The binder covered a patch on the chi subunit of DNA polymerase III from Pseudomonadota, where an acidic loop with exposed hydrophobic side chains runs from a helix into a short strand. It was a 72-residue minibinder that met this surface with its second and third helices.

Target sequence: MTRIDFHLNVSDHLLYTCRLIRKAYGSGLKIVCYSTRPEVLENLDKLLWTFSEEDFLPHVLSGHPGVADTPIVLTDKADDISHYDLLINLDEQWPPFFARFERLVEIVGTDESNKALARQRYKFYKERGYPLNTFDRATA

Starting binder, the first template: MSEEERRFEEALKEIEELFRLAEEGKISLREVLLMFREIAETVKNGRFYAELQEIFREYLEEYVRRRRRAAQ

Computed backbone of the complex, before any changes:
């Protein structure tokens, strides 16, 4: 059953996501990042190329011909997913395919509208009996 | 060899040149990364693209390791 971690009070969610990907990739995990908002995926792609000059993280956007062979995938859909270690949700809605993954990380910002939508996702997972943990990242 | 194979082999030579220029202090590591991104986008075969990224990562790790060792 998917283990779900909420990372709360994240002030720079894209940079935080880059660091999380680096840590997970360094431990041998393969990662999928989800958003329905194309600008979120485009900005994450740009940051992953340059956020740390000494750490290259092999990644592609969904639809790329290399997607089946790449350990880090940025996607708005289920079509190209070939690994299920870790899902990172950057969207305001739960990923419809989340239950296929071993782990899901939810990134929650600091503004009230983002928090309100995250509370709805938390309730959704809790009502369905998923294991939930929360982590306050206000000092990250 | 196929056109895709030729482009992949050319891309490998271009990566080697990027790191040679960085070793000589002619370009920064940020420039290496951004120039690699442009090179990689010219490799259209999906398996070659993924392999190129893994090879680049290995070159980068070795470059960083050598620089850290030299700084000690």
């Amino acid at each position: 059953m998917t283990r779900i971690d909420f990372h709360l009070n994240v002030s720079d969610h894209l940079l935080y996501t880059c660091r999380l990907i680096r840590k997970a990739y360094g431990s041998g995990l393969k990662i999928v990042c989800y958003s329905t908002r194309p600008e979120v995926l485009e900005n994450l792609d740009k940051l992953l190329w340059t956020f740390s000059e000494e750490d290259f993280l092999p990644h592609v956007l969904s639809g790329h011909p290399g997607v089946a062979d790449t350990p880090i995938v940025l996607t708005d859909k289920a079509d190209d997913i070939s690994h299920y270690d870790l899902l990172i949700n950057l969207d305001e809605q739960w990923p419809p395919f989340f239950a296929r993954f071993e782990r899901l990380v939810e990134i929650v910002g600091t503004d009230e509208s983002n928090k309100a939508l995250a509370r709805q996702r938390y309730k959704f997972y809790k009502e369905r009996g998923y294991p939930l943990n929360t982590f306050d990242r206000a000092t990250a | 060899m196929s056109e895709e194979e030729r482009r992949f082999e050319e891309a490998l030579k271009e990566i080697e040149e990027l790191f040679r220029l960085a070793e000589e202090g002619k370009i920064s590591l940020r420039e290496v990364l951004l120039m690699f991104r442009e090179i990689a986008e010219t490799v259209k075969n999906g398996r070659f693209y993924a392999e190129l990224q893994e090879i680049f990562r290995e070159y980068l790790e070795e470059y960083v390791r050598r620089r850290r060792r030299a700084a000690q």

All structures and effects here were computed, not measured, with each outcome resting on how a model rated the predicted interface.

The Y49W mutant showed poorer predicted binding. On helix 3, the binder's Y49 lay against target V60 and H64. Tryptophan kept both and reached target T70, while binder R37 gained a salt bridge to target D45. These added contacts did not explain the loss, and tyrosine stayed.

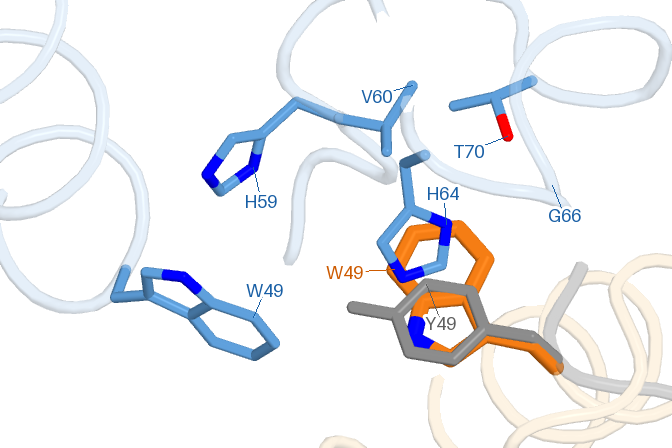
Y49W near target V60, H64 and T70, with the old side chain in gray, the new one in orange and target residues in blue. Throughout, dashed lines are the polar contacts of just the one model drawn; the description keeps to bonds found in a majority of the models.

Had the binder taken on Q53M, the expected result would have been a loss of binding. Q53, on helix 3, rested on target F56 and P58. Methionine added target W49, while binder R30 lost touch with target E53. The site may prefer a polar amide to extra hydrophobic surface.

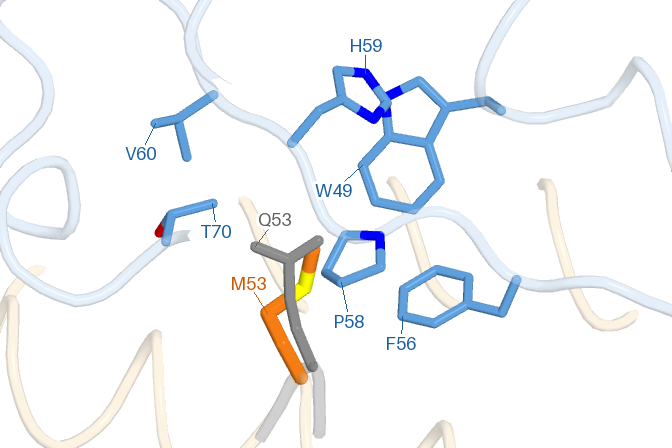
Q53M beside target W49, F56 and P58.

Once R57A was in the sequence, predicted affinity was higher. The helix 3 arginine had hydrogen-bonded to target Y25 and leaned on Y25, F56 and P58. Alanine kept only target F56, but binder Q53 gained a hydrogen bond to the backbone of target H59. Removing a long side chain may have let the helix settle better. This mutant became the template.

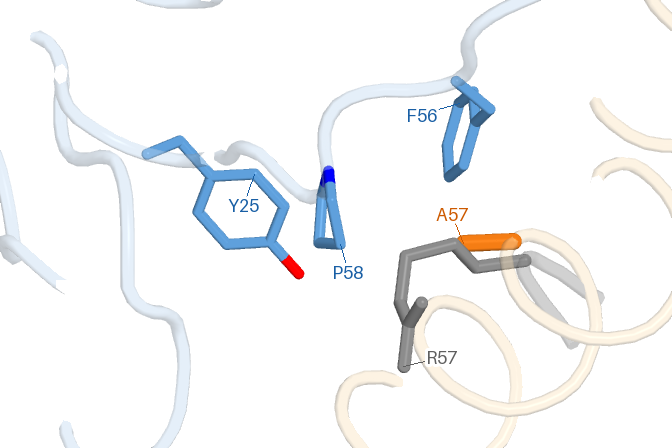
R57A with target Y25, F56 and P58.

Under Q53R, modelled affinity went down sharply. Arginine still touched target F56 and P58, but traded the H59 backbone bond for hydrogen bonds to target T70 and the backbone of D69. Together with the methionine result, this suggested that glutamine's length and amide group suited the site, and Q53 was kept.

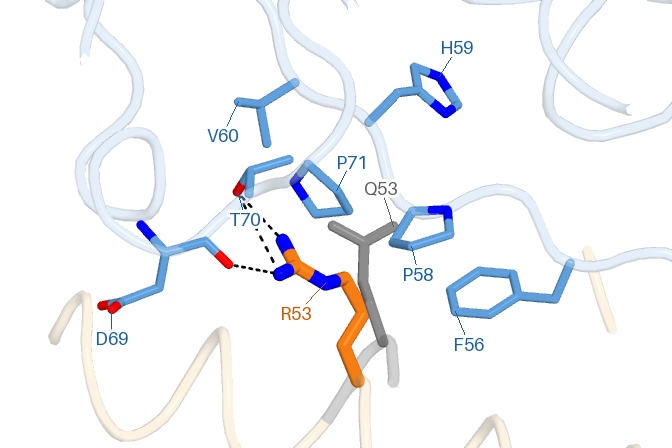
Q53R among target F56, P58, H59, D69 and T70.

With L33K present, the binder's predicted hold tightened. On helix 2, leucine had rested against target E53 and F56. Lysine instead hydrogen-bonded to the backbone of target W49, S52 and D55. Its ammonium group can donate to several carbonyl oxygens at once, and a positive charge probably suited this acidic loop. L33K joined R57A in the template.

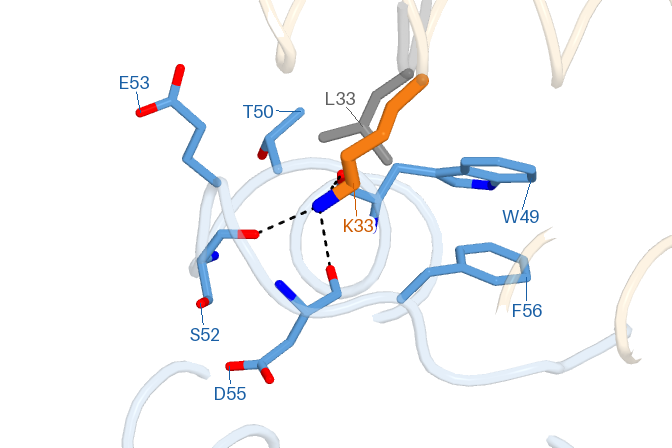
L33K with target W49, S52, E53, D55 and F56.

Here's what Y49W did to this newer template: it greatly lowered predicted affinity. Tryptophan touched target V60 and H64 just as tyrosine had, so the contacts offered no explanation. Losing in both backgrounds suggested that the larger ring fitted poorly or that the hydroxyl mattered.

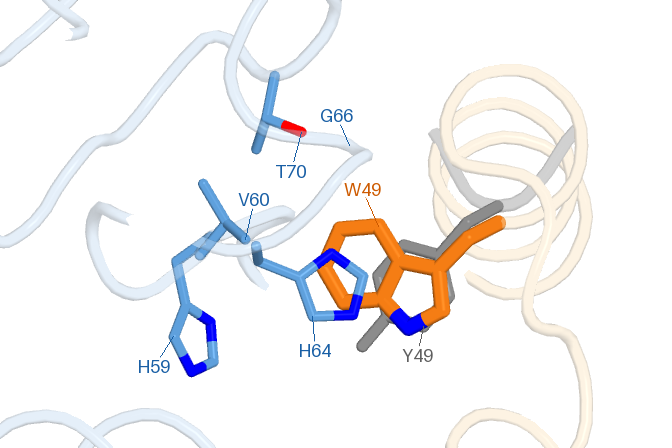
Y49W near target H59, V60 and H64.

The L60V mutant showed essentially unchanged binding in the prediction. L60, on helix 3, spanned target E54, D55 and F56, and the shorter valine kept the latter two. Binder K33 also lost its bond to target W49. A smaller hydrophobic residue seemed adequate here, but the template kept leucine.

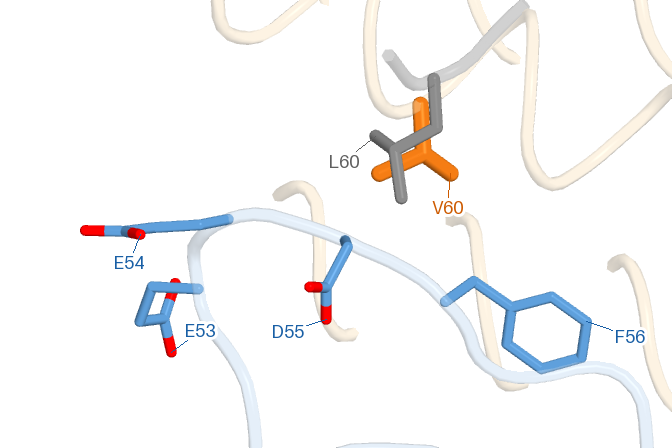
L60V beside target E54, D55 and F56.

Had the template taken on A57I, the computed result would have been weaker binding. Alanine now sat against target P58, and isoleucine touched target F56 as well. Meanwhile, binder K33 swapped its backbone bond to target W49 for one to E53. Since arginine had also fared worse than alanine, bulk here probably disturbed how the helices sat.

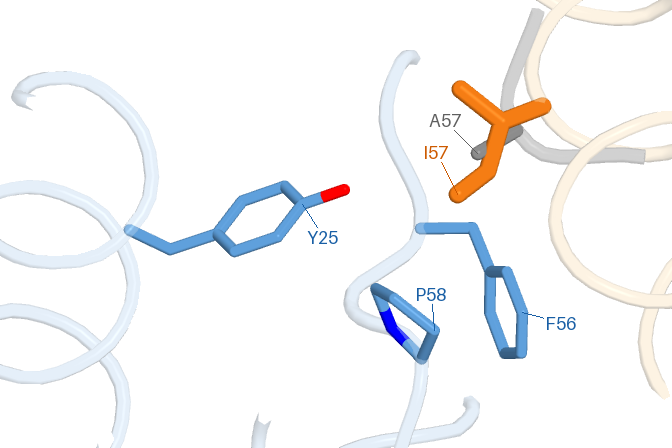
A57I with target Y25, F56 and P58.

Once R37T was in place, expected affinity was lower. Both side chains at this helix 2 position touched target W49, so the cause was not evident from the contacts. Arginine's long chain and flat, charged tip may cover an indole ring better than a short threonine can. R37 stayed.

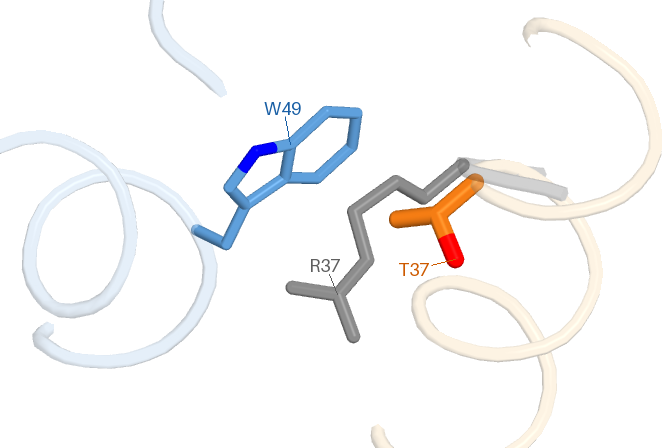
R37T next to target W49.

Under E23D, predicted affinity held about steady. This position lay on helix 1, and neither acid made lasting contact with the target. Binder K33 picked up a contact with target F56 without evident benefit, and the mutation was not carried forward.

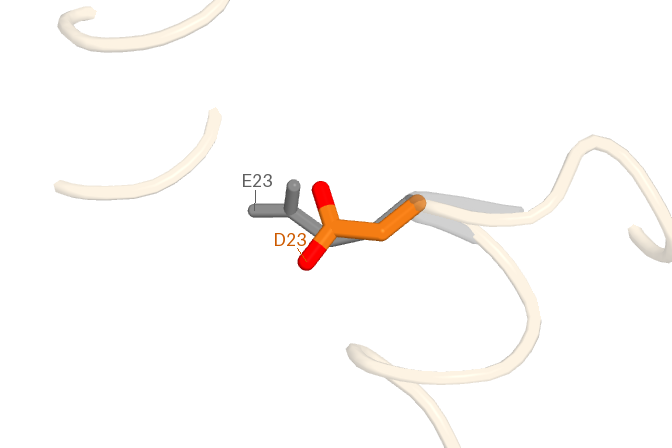
E23D, with no target residue near enough to draw.

With A50T present, the modelled hold loosened greatly. Alanine and threonine both met target D69 from helix 3, but in the mutant, binder Q53 lost its bond to the target H59 backbone and binder L60 slipped off target E54. The branched side chain may have needed more room than was available, displacing the helix.

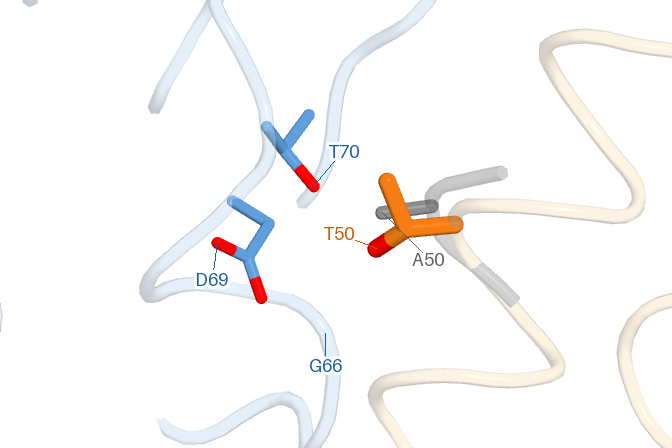
A50T near target G66, D69 and T70.

Here's what L60E did: it cut predicted affinity steeply. Where leucine had nestled against target E54, D55 and F56, glutamate only grazed the loop. Binder K33 also shifted a backbone bond from target W49 to E53. Valine had been tolerated, so the likely causes were lost hydrophobic contact and repulsion from the loop's acids.

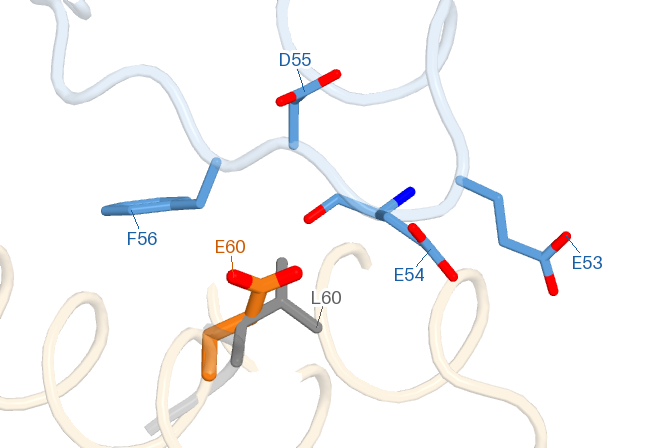
L60E beside target E53, E54, D55 and F56.

The E54M mutant showed better predicted binding. The binder's E54, on helix 3, had hydrogen-bonded to target Y25, whereas methionine lay on target P58. Binder K33 and A57 also gained contact with target F56. Covering the proline ring, and perhaps shedding a negative charge near an acidic surface, seemed worth more than the hydrogen bond. E54M entered the template.

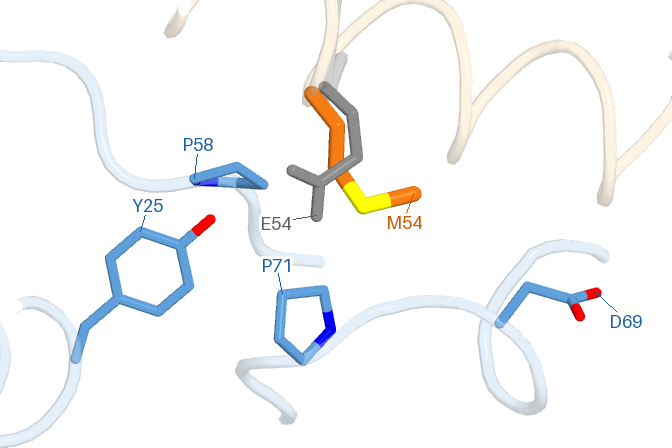
E54M among target Y25, P58, D69 and P71.

Had the binder taken on M54F, the expected result would have been little change in binding. Phenylalanine kept target P58 and reached P71, while binder A57 lost its own contact with P58. Either hydrophobic side chain appeared to serve, and methionine stayed.

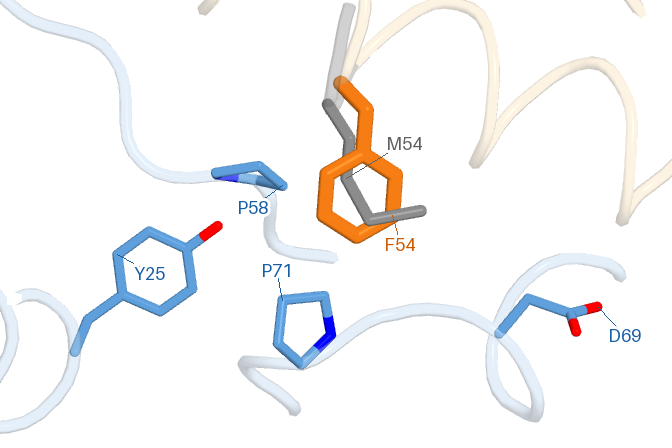
M54F with target P58 and P71.

Once E23D was in the methionine-bearing template, computed affinity was again about the same. Neither side chain engaged the target steadily and no other contacts shifted, as befitted a position outside the interface. The template kept E23.

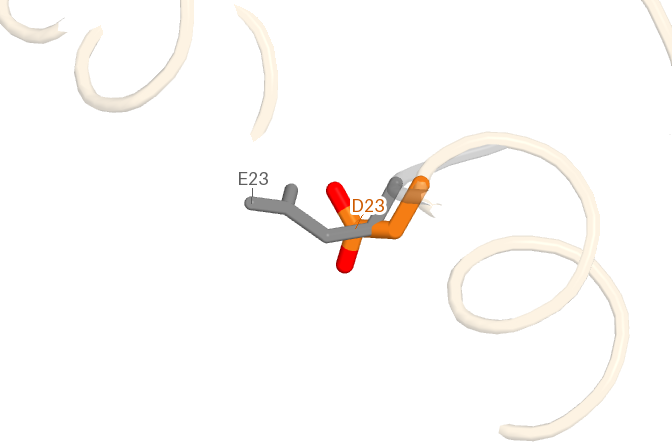
E23D, with no target residue within drawing range.

Under Y49L, predicted affinity fell a long way. Leucine gave up tyrosine's contacts with target V60 and H64 and merely brushed P65, while binder K33 and A57 both lost target F56. Hydrophobicity alone seemed insufficient here without tyrosine's reach and flat ring.

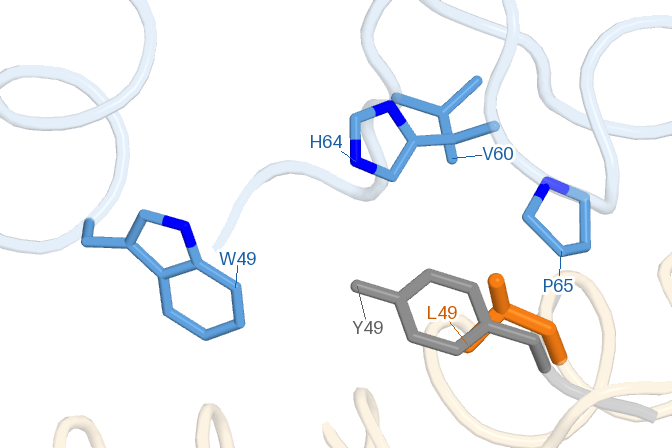
Y49L near target V60, H64 and P65.

The best design overall carried L33K/E54M/R57A. It was predicted to bind far better than the starting binder, with a confidently modelled interface.

Its sequence: MSEEERRFEEALKEIEELFRLAEEGKISLREVKLMFREIAETVKNGRFYAELQMIFAEYLEEYVRRRRRAAQ

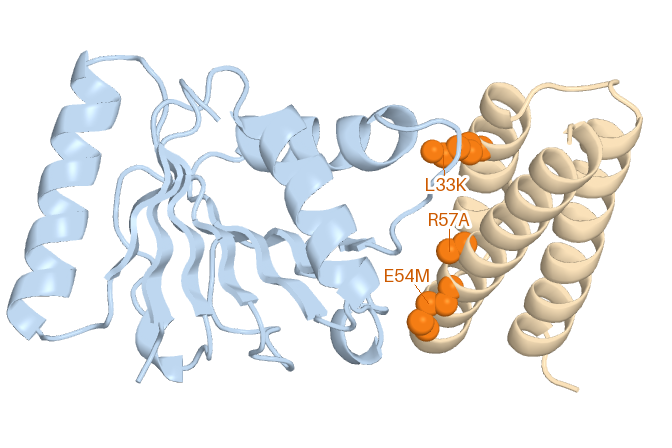
The whole final complex, with the target in pale blue, the binder in pale orange and the L33K/E54M/R57A side chains as orange spheres.

For this target, the predictions favored hydrophobic cover over target F56 and P58, combined with hydrogen bonds to the nearby backbone. Those bonds came from the binder's K33, reaching into the acidic loop, and Q53, reaching target H59. The cover favored methionine or phenylalanine at binder position 54 and leucine or valine at 60. Tyrosine was preferred at 49, against target V60 and H64, and arginine at 37, against target W49, while alanine did best at 50 and 57. Binder F36 and F56 also lay on target F56, and binder V64 and R68 met target E54, the arginine through a salt bridge, though none of these was tested by mutation.

The predictions argued against larger residues at binder positions 50 and 57, an acid at 54 or 60, threonine at 37, methionine or arginine at 53, and tryptophan or leucine at 49. Extra contacts alone were a poor guide, since several mutants touched more of the target and were still predicted to bind less well.